User: The target is the Cupin 2 conserved barrel domain-containing protein from Bacteria candidate phyla.
Target sequence, numbered along the chain: MPYKLTKNTDVPKADKFGISLAVYSDIGDCGFVIVETQTGHNQEFYDVASTYHYIVLEGNGSFFLDDEEVPVEKGDHVSILPNTRIYYQGKMKLVLITNPAWKAENEVETKPTVW
Starting nanobody, also numbered straight along the chain: QVQLVESGGGLVQAGDSLRLSCAASGRTSSVYAYAWFRQAPGKEREFVAAILSKGSLKYYADSVRGRFTISKDNAKNTVNLRMNSLKSEDTAIYYCAAGLSRDHLSILKAEAVDYWGQGTQVTVSS

Co-folded model of the target and the binder:
Amino acid sequence: MPYKLTKNTDVPKADKFGISLAVYSDIGDCGFVIVETQTGHNQEFYDVASTYHYIVLEGNGSFFLDDEEVPVEKGDHVSILPNTRIYYQGKMKLVLITNPAWKAENEVETKPTVW
Amino acid sequence: QVQLVESGGGLVQAGDSLRLSCAASGRTSSVYAYAWFRQAPGKEREFVAAILSKGSLKYYADSVRGRFTISKDNAKNTVNLRMNSLKSEDTAIYYCAAGLSRDHLSILKAEAVDYWGQGTQVTVSS
């Protein structure tokens, strides 16, 4: 088929590091995830292959990118190249797009964060 | 090449807790994800929970999220399912599953599972 509808009721749900994930499968080259969190992603990590695109759907917070604080609010987009250390704080709902699609072997966990 | 043996099933009452274990042996270093599936009488085998061999990512079916916890003991090479607040709807044969695919979402689908255990019966009486 030339399209794919994924109903929310069929979306795999995952949890890690203070965030909840709705992980959409697709028919293209990118990964698509809805992230919800009350506090943030409390594990610093980087991805060796994918560019991460976050769009803030609700709330506000800060991304910490190679130790630089980048404040964000509803409507903002942040693009993060591979090999950039990431963690974030805030009560937020985010869209995450990974290009290429996320694979577990490409994610490197560096250190737990302390708030 | 990967063998999976479940244990811990039994008869319990609604509201009880139960812990299932899956002992993995053989070429377990090739496994990218482990999962539990269940099959109730007259129904298709359905996904329950999954855990990646690397990292902290865990998936749960909506019907069990908040009640069940999947974990992996690397020293014993076991995958565990702790089931709290059991309901009669949880009555089923529970199967351990292992997947070799680097597409971590494949383990959520029964047709993409590479190795199955024999299953263990869980019966929840009201």
């Amino acid at each position: 088929m030339p399209y794919k509808l994924t109903k929310n009721t069929d979306v795999p749900k995952a949890d890690k590091f203070g965030i909840s994930l709705a992980v959409y499968s697709d028919i293209g080259d990118c990964g698509f995830v809805i992230v919800e969190t009350q506090t943030g992603h409390n594990q610093e990590f980087y991805d060796v292959a994918s560019t991460y695109h976050y769009i803030v759907l609700e709330g506000n917070g800060s991304f910490f990118l190679d130790d630089e604080e980048v404040p964000v609010e509803k409507g903002d987009h942040v693009s993060i190249l591979p090999n950039t250390r990431i963690y974030y704080q805030g009560k937020m709902k985010l869209v995450l797009i990974t290009n290429p699609a996320w694979k577990a072997e490409n994610e490197v966990e560096t250190k737990p964060t302390v708030w | 090449q990967v063998q999976l043996v479940e244990s811990g099933g039994g008869l319990v009452q609604a509201g009880d807790s139960l812990r299932l274990s899956c002992a993995a042996s053989g070429r377990t270093s090739s496994v990218y994800a482990y999962a539990w599936f269940r099959q109730a009488p007259g129904k298709e085998r359905e996904f329950v929970a999954a855990i990646l061999s690397k990292g902290s990512l865990k998936y749960y079916a909506d019907s069990v999220r908040g009640r069940f916890t999947i974990s992996k003991d690397n020293a014993k090479n076991t995958v565990n399912l702790r089931m709290n607040s059991l309901k009669s709807e949880d009555t089923a044969i529970y199967y351990c599953a292992a997947g070799l695919s680097r597409d971590h979402l494949s383990i959520l689908k029964a047709e993409a599972v590479d190795y199955w255990g024999q299953g263990t019966q869980v019966t929840v009486s009201s």
The structures and binding effects discussed here are computed estimates, and only experiments could confirm them. With the starting design as the reference, what does the Leu52Arg mutant do?

Reply: It comes out behind in the prediction. Binder residue 52 sits in CDR2, where leucine rests against the target's Trp102. The model gives no trustworthy placement for the arginine, so its new contacts can't be read. A plausible reason is that a larger, charged side chain replaces a greasy one beside an aromatic residue. The reference keeps Leu52.

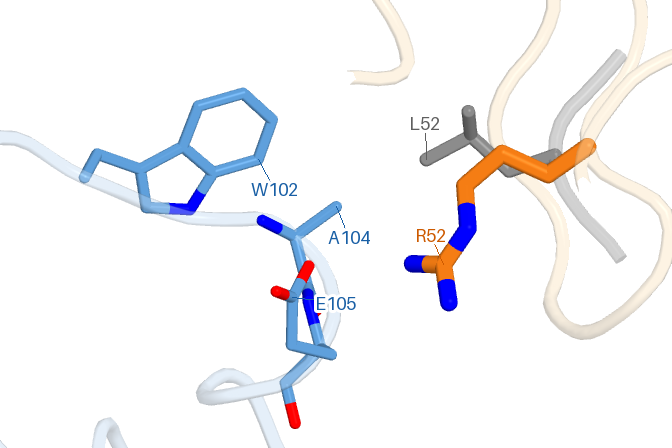
Leu52Arg in CDR2, with the old side chain gray, the new one orange, and target residues Trp102, Ala104 and Glu105 blue. Dashes in these pictures mark polar contacts in a single prediction; the description keeps to bonds found in a majority of the models.

User: What about an aromatic residue there instead, Leu52Tyr?

Reply: This mutant is also a poorer predicted binder than the reference. Leucine's contact with target Trp102 is again the one at stake, and again the new side chain has no reliable modelled position. Tyrosine could in principle stack on a tryptophan, so aromaticity alone evidently isn't enough. Its extra bulk may be hard to fit, though that is an inference. Leu52 stays.

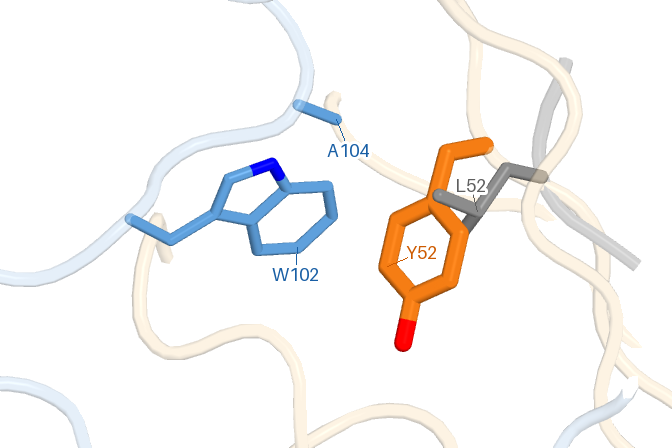
Leu52Tyr in CDR2, shown with target residues Trp102 and Ala104.

User: Moving to CDR3, how does Leu108Phe compare?

Reply: The edit is expected to enhance affinity. Leu108 touches the target's Pro12, and Phe108 keeps that same partner. The likely benefit is a broader, aromatic surface against the proline. Nearby contacts rearrange too: binder Ser56 gains a hydrogen bond to target Glu109, and His104 reaches target Val23, while Tyr60 loses its backbone pairing with target Lys13. Leu105 trades target Val23 for Val11. Phe108 is carried forward, and this mutant becomes the reference.

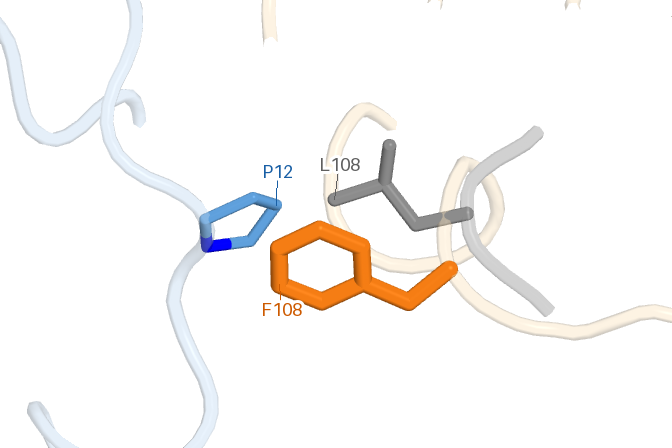
Leu108Phe in CDR3 beside target residue Pro12, with the old binder laid onto the new pose.

User: On that new reference, what happens with Arg102Asn and Leu105Asn together?

Reply: The double mutant falls far behind in the prediction. Both residues are in CDR3. Arg102 forms a salt bridge with target Glu105, and Leu105 lies against target Val11. Neither asparagine is placed with confidence. Asparagine has no charge to keep the salt bridge and is a poor match for a greasy valine, so either edit could hurt; the pair can't show which one does. Arg102 and Leu105 remain.

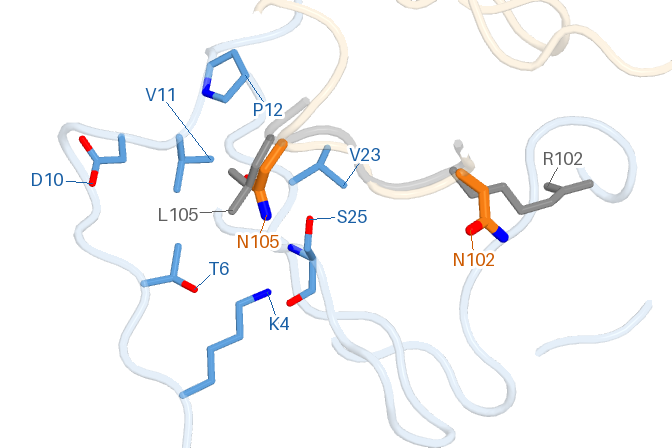
Arg102Asn and Leu105Asn, with the mutant laid onto the earlier pose near target residues Val11, Pro12, Val23 and Ser25.

User: Between those two positions is Asp103. What does Asp103Glu do?

Reply: Affinity is expected to drop sharply, even though the edit keeps the negative charge and only lengthens the side chain. In the reference, Asp103 makes no more than slight contact with target Ser25, and the glutamate has no dependable modelled position. The contacts don't explain so large a loss. The reference still has Asp103.

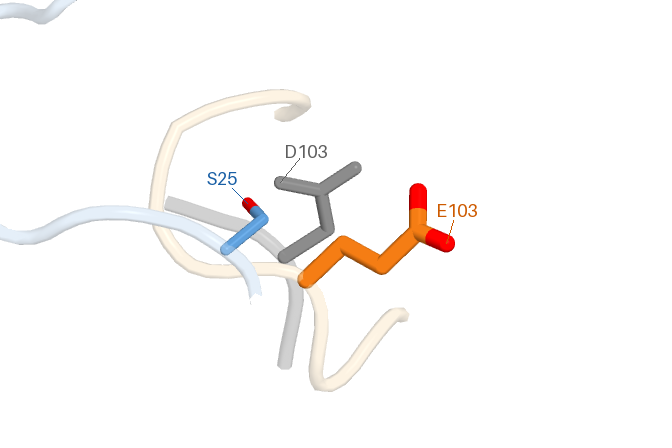
Asp103Glu in CDR3, with the mutant laid onto the earlier pose beside target residue Ser25.

User: How does a triple edit in CDR2 fare: Leu52Phe, Gly55Tyr and Tyr59Asp?

Reply: It is a far poorer predicted binder. Before the edits, Leu52 meets target Trp102, Gly55 has no lasting contact, and Tyr59 covers target Pro12, Lys13 and Ala14. None of the three replacements is confidently placed. Swapping Tyr59's broad ring for a small, charged aspartate could well cost contact with Pro12 and Ala14, but the three edits can't be separated. All three are dropped.

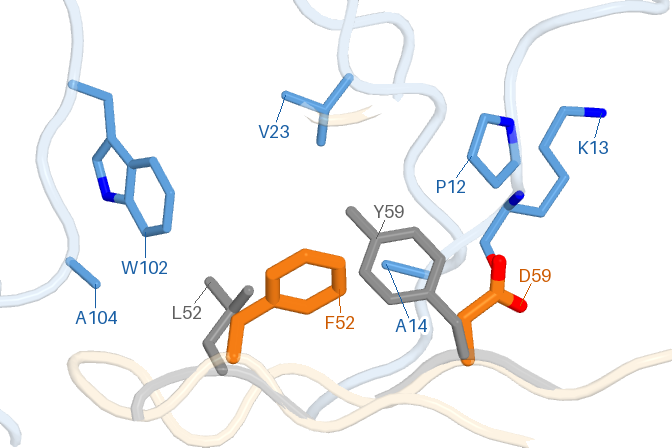
Leu52Phe and Tyr59Asp, with the mutant laid onto the earlier pose near target residues Pro12, Ala14, Val23 and Trp102.

User: And Lys54Ser, Ile107Val and Phe108Leu in one mutant?

Reply: That combination is expected to reduce affinity by a wide margin. In CDR2, Lys54 lies along target Glu105, an oppositely charged partner that serine can't match in charge. In CDR3, Ile107 has no steady target contact, and Phe108 covers target Pro12. Returning residue 108 to leucine gives up the aromatic surface that helped earlier, which may account for part of the loss. The new side chains aren't reliably placed, and the shares can't be divided. The reference is unchanged.

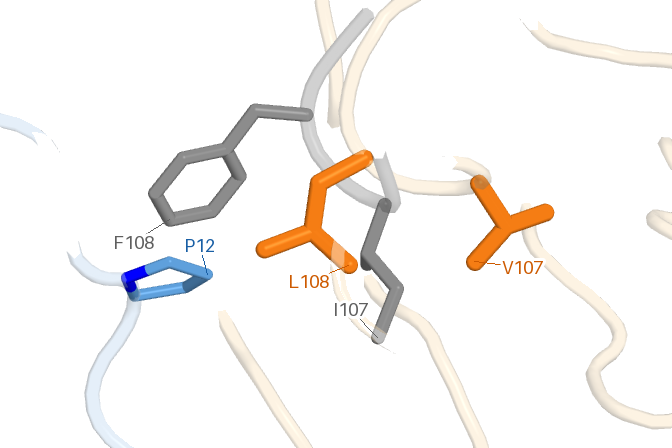
Ile107Val and Phe108Leu, with the mutant laid onto the earlier pose beside target residue Pro12.

User: Next, Leu57Trp in CDR2 with Arg102Asn in CDR3?

Reply: The mutant comes out far ahead in the prediction. Leu57 touches target Ala14, Lys16 and Trp102; Trp57 holds all three and adds Phe17 and Leu21. Asn102 gives up the salt bridge with target Glu105 but keeps a hydrogen bond to it and also touches Lys103. The binder shifts in its modelled pose, and Tyr32 gains a hydrogen bond to the backbone of target Ala104. Tryptophan's larger aromatic surface is a likely contributor, though the two edits aren't separated. Both are carried forward into the new reference.

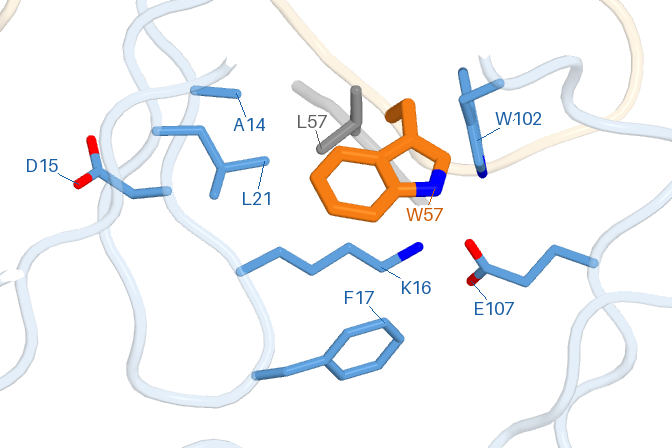
Leu57Trp in CDR2, shown with target residues Ala14, Lys16, Phe17, Leu21 and Trp102.

User: With Trp57 now in the reference, what do Trp57Arg, Tyr59Ile and Leu105Val do together?

Reply: They leave a far poorer predicted binder. Trp57 spans target Ala14, Lys16, Phe17, Leu21 and Trp102, Tyr59 covers Pro12, Ala14 and Val23, and Leu105 touches Ser25. No replacement has a trusted position. Arginine at 57 would bring positive charge towards target Lys16 in place of an aromatic surface, a plausible source of trouble, but the blame can't be assigned among three edits. None is kept.

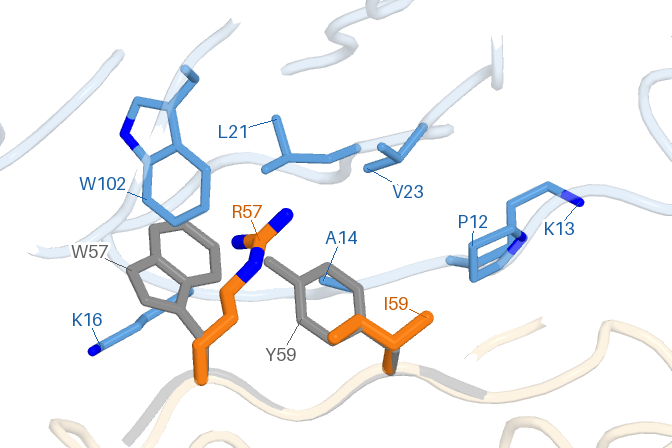
Trp57Arg and Tyr59Ile, with the mutant laid onto the earlier pose near target residues Pro12, Ala14, Lys16, Leu21 and Trp102.

User: What about Tyr32Gly in CDR1 with Phe108Gln in CDR3?

Reply: Predicted affinity falls heavily. Tyr32 hydrogen-bonds to target Glu105 and to the backbone of target Ala104, and glycine has no side chain to do either. Phe108 sits on target Pro12, where glutamine offers a polar group instead of a ring. Both losses are plausible causes, but the mutant tests them only as a pair, and neither new residue is confidently placed. Tyr32 and Phe108 stay.

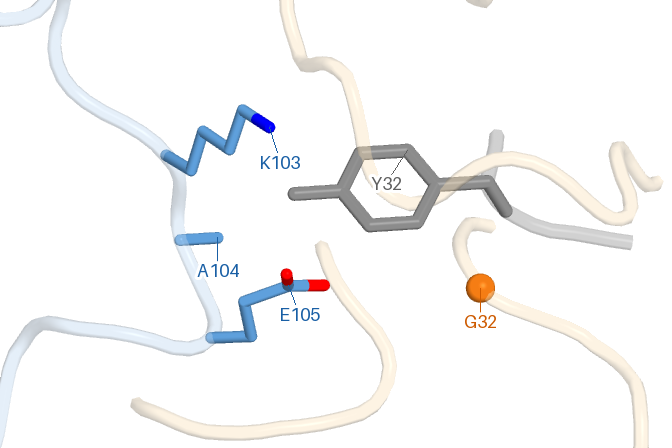
Tyr32Gly in CDR1, shown with target residues Lys103, Ala104 and Glu105.

User: Then Tyr32Phe alone, which removes only the hydroxyl?

Reply: This single edit comes out behind in the prediction, though not by the widest margin seen. Both of Tyr32's hydrogen bonds disappear, and Phe32 makes only glancing contact with target Glu105. Asn102 picks up some packing against that glutamate. A purely greasy ring probably suits this charged neighbour less well than a polar one. The reference keeps Tyr32.

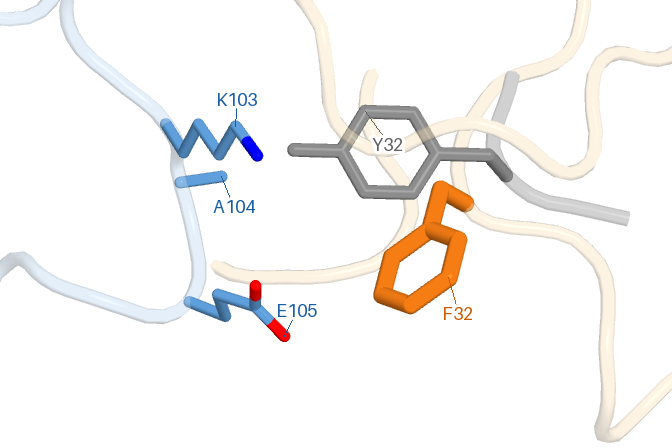
Tyr32Phe in CDR1, shown with target residues Lys103, Ala104 and Glu105.

User: How does Trp57Leu, Lys58Arg and Asn102Arg compare?

Reply: It is a much poorer predicted binder. Leu57 still meets target Lys16, Leu21 and Trp102 but loses Ala14 and Phe17. Arg58 pairs with target Asp15 through its backbone, where Lys58 has only slight contact with Lys13 and Ala14, and Arg102 regains a salt bridge with target Glu105. The pose shifts, and Tyr32 loses its bond to Ala104's backbone. The restored salt bridge doesn't rescue the mutant; the smaller surface at 57 may matter, but the edits come together. None is adopted.

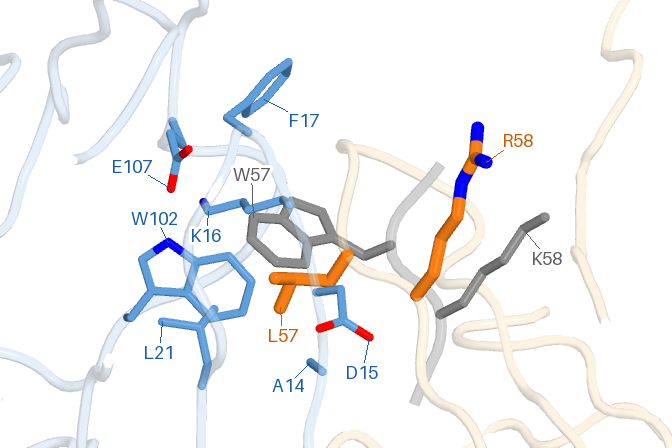
Trp57Leu and Lys58Arg in CDR2, shown with target residues Ala14, Asp15, Lys16, Phe17 and Trp102.

User: Back to CDR1: what does Tyr32His do?

Reply: Predicted affinity is essentially level with the reference. That is notable, because His32 has no steady target contact, Tyr32's two hydrogen bonds are gone, and Asn102 loses its contacts with target Lys103 and Glu105. His104 does gain contact with target Ala104. Histidine's polarity may make it easier to accommodate than phenylalanine, but the contacts don't really explain the tie. With no gain, Tyr32 is retained.

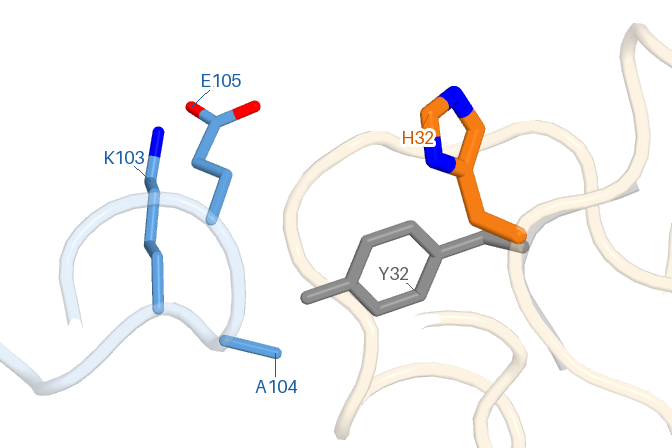
Tyr32His in CDR1, shown with target residues Lys103, Ala104 and Glu105.

User: And a smaller residue at 52, Leu52Thr?

Reply: This one is also about equal to the reference in the prediction. Thr52 gives up leucine's contact with target Trp102, but Leu105 now reaches that tryptophan and Val23, and Ser56's backbone hydrogen-bonds to target Lys16. Against that, Tyr32 loses its bond to Ala104's backbone and Tyr59 its contact with Pro12. A small side chain appears to be tolerated here, perhaps because it needs little room. Leu52 remains.

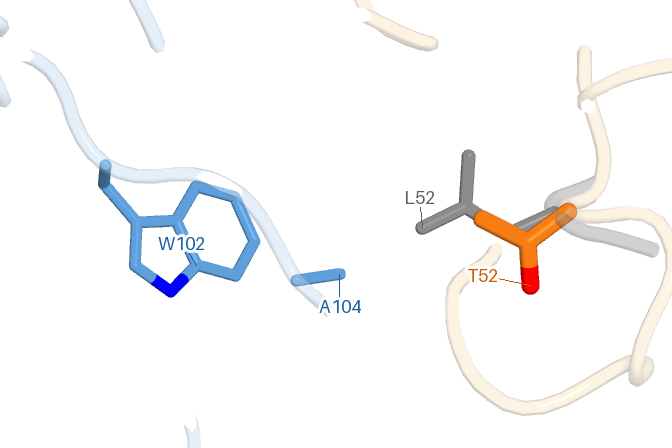
Leu52Thr in CDR2, shown with target residues Trp102 and Ala104.

User: What about Lys54Ile, His104Tyr and Ala110Pro together?

Reply: The triple mutant is expected to enhance affinity. Lys54 has no steady contact in this reference, whereas Ile54 touches target Ala104 and Glu105. In CDR3, His104 meets Trp102, and Tyr104 meets both Trp102 and Val23. Residue 110 touches nothing on the target before or after. Trp57 lets go of Ala14. Added greasy and aromatic surface is a reasonable explanation, but no edit is tested alone. All three join the reference.

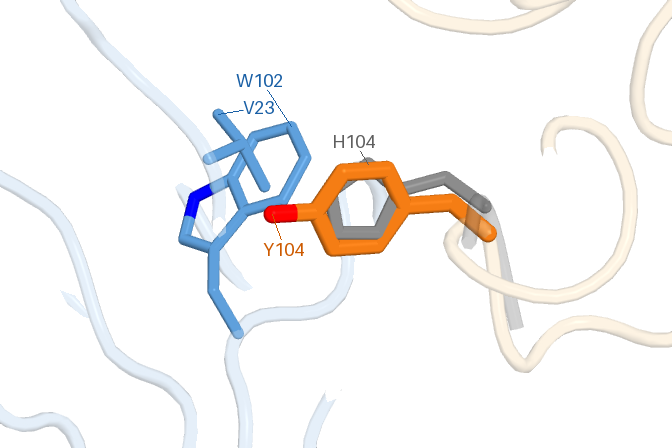
His104Tyr in CDR3, shown with target residues Val23 and Trp102.

User: On top of that, Tyr59Ile with Leu105Tyr?

Reply: The pair lands far behind in the prediction. Ile59 keeps target Pro12 and Ala14 but loses Val23. Tyr105 improves on leucine's faint contacts, packing against Val23, Tyr24 and Ser25 and hydrogen-bonding to Tyr24's backbone. Yet Tyr32 loses both hydrogen bonds and Leu52 its hold on Trp102. Losing the ring at 59 may contribute, though the edits aren't separated. Clearly, new contacts at one position needn't repay losses elsewhere. Neither edit is kept.

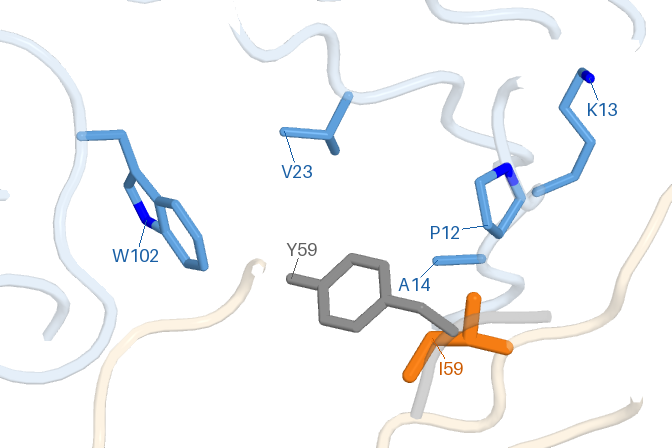
Tyr59Ile in CDR2, shown with target residues Pro12, Ala14, Val23 and Trp102.

User: Which design finishes best, and what does this target want from a binder?

Reply: The best is the reference carrying Lys54Ile, Leu57Trp, Arg102Asn, His104Tyr, Leu108Phe and Ala110Pro, predicted to bind far better than the start.
Final design: QVQLVESGGGLVQAGDSLRLSCAASGRTSSVYAYAWFRQAPGKEREFVAAILSIGSWKYYADSVRGRFTISKDNAKNTVNLRMNSLKSEDTAIYYCAAGLSNDYLSIFKPEAVDYWGQGTQVTVSS

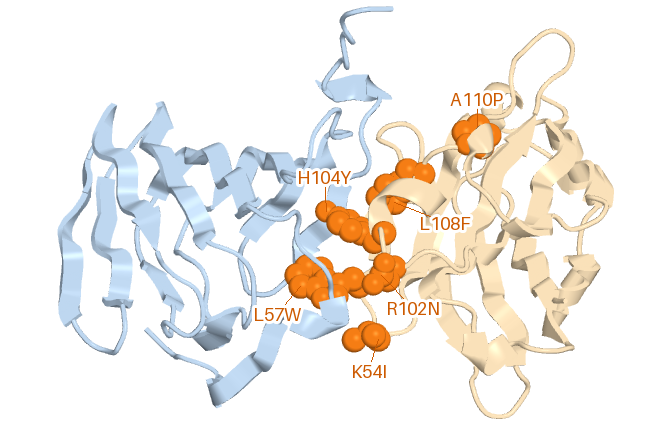
The whole final complex, with the target pale blue, the binder pale orange, and the side chains changed from the start as orange spheres.

The predictions favor broad, mostly aromatic surface over the target's greasy patches. Phe108 on Pro12 has the clearest support, since it beats leucine as a single edit. Trp57, across Lys16, Phe17, Leu21 and Trp102, and Tyr104, on Val23 and Trp102, both arrived in winning combinations, so their own shares are uncertain. Tyr59 is worth keeping over Pro12, Ala14 and Val23: every mutant that replaces it does far worse, though always alongside other edits.

Position 52 favors leucine or small threonine over arginine or tyrosine. Position 32, near Ala104 and Glu105, favors polar tyrosine or histidine over phenylalanine. Asn102 serves well beside Lys103 and Glu105 in the final design, and Ile54 fits against Ala104 and Glu105, but neither is tested alone. Asp103 should be left as it is, for reasons the contacts don't reveal. Replacing Leu105 also looks risky, though it is never changed by itself.

At the edge, Asp62 and Arg65 form salt bridges with target Lys13 and Asp15; these are untested but sensible to preserve. The main things to avoid are charge or lost aromatic surface at 57 and 59, bulk at 52, and judging an edit by its new contacts alone.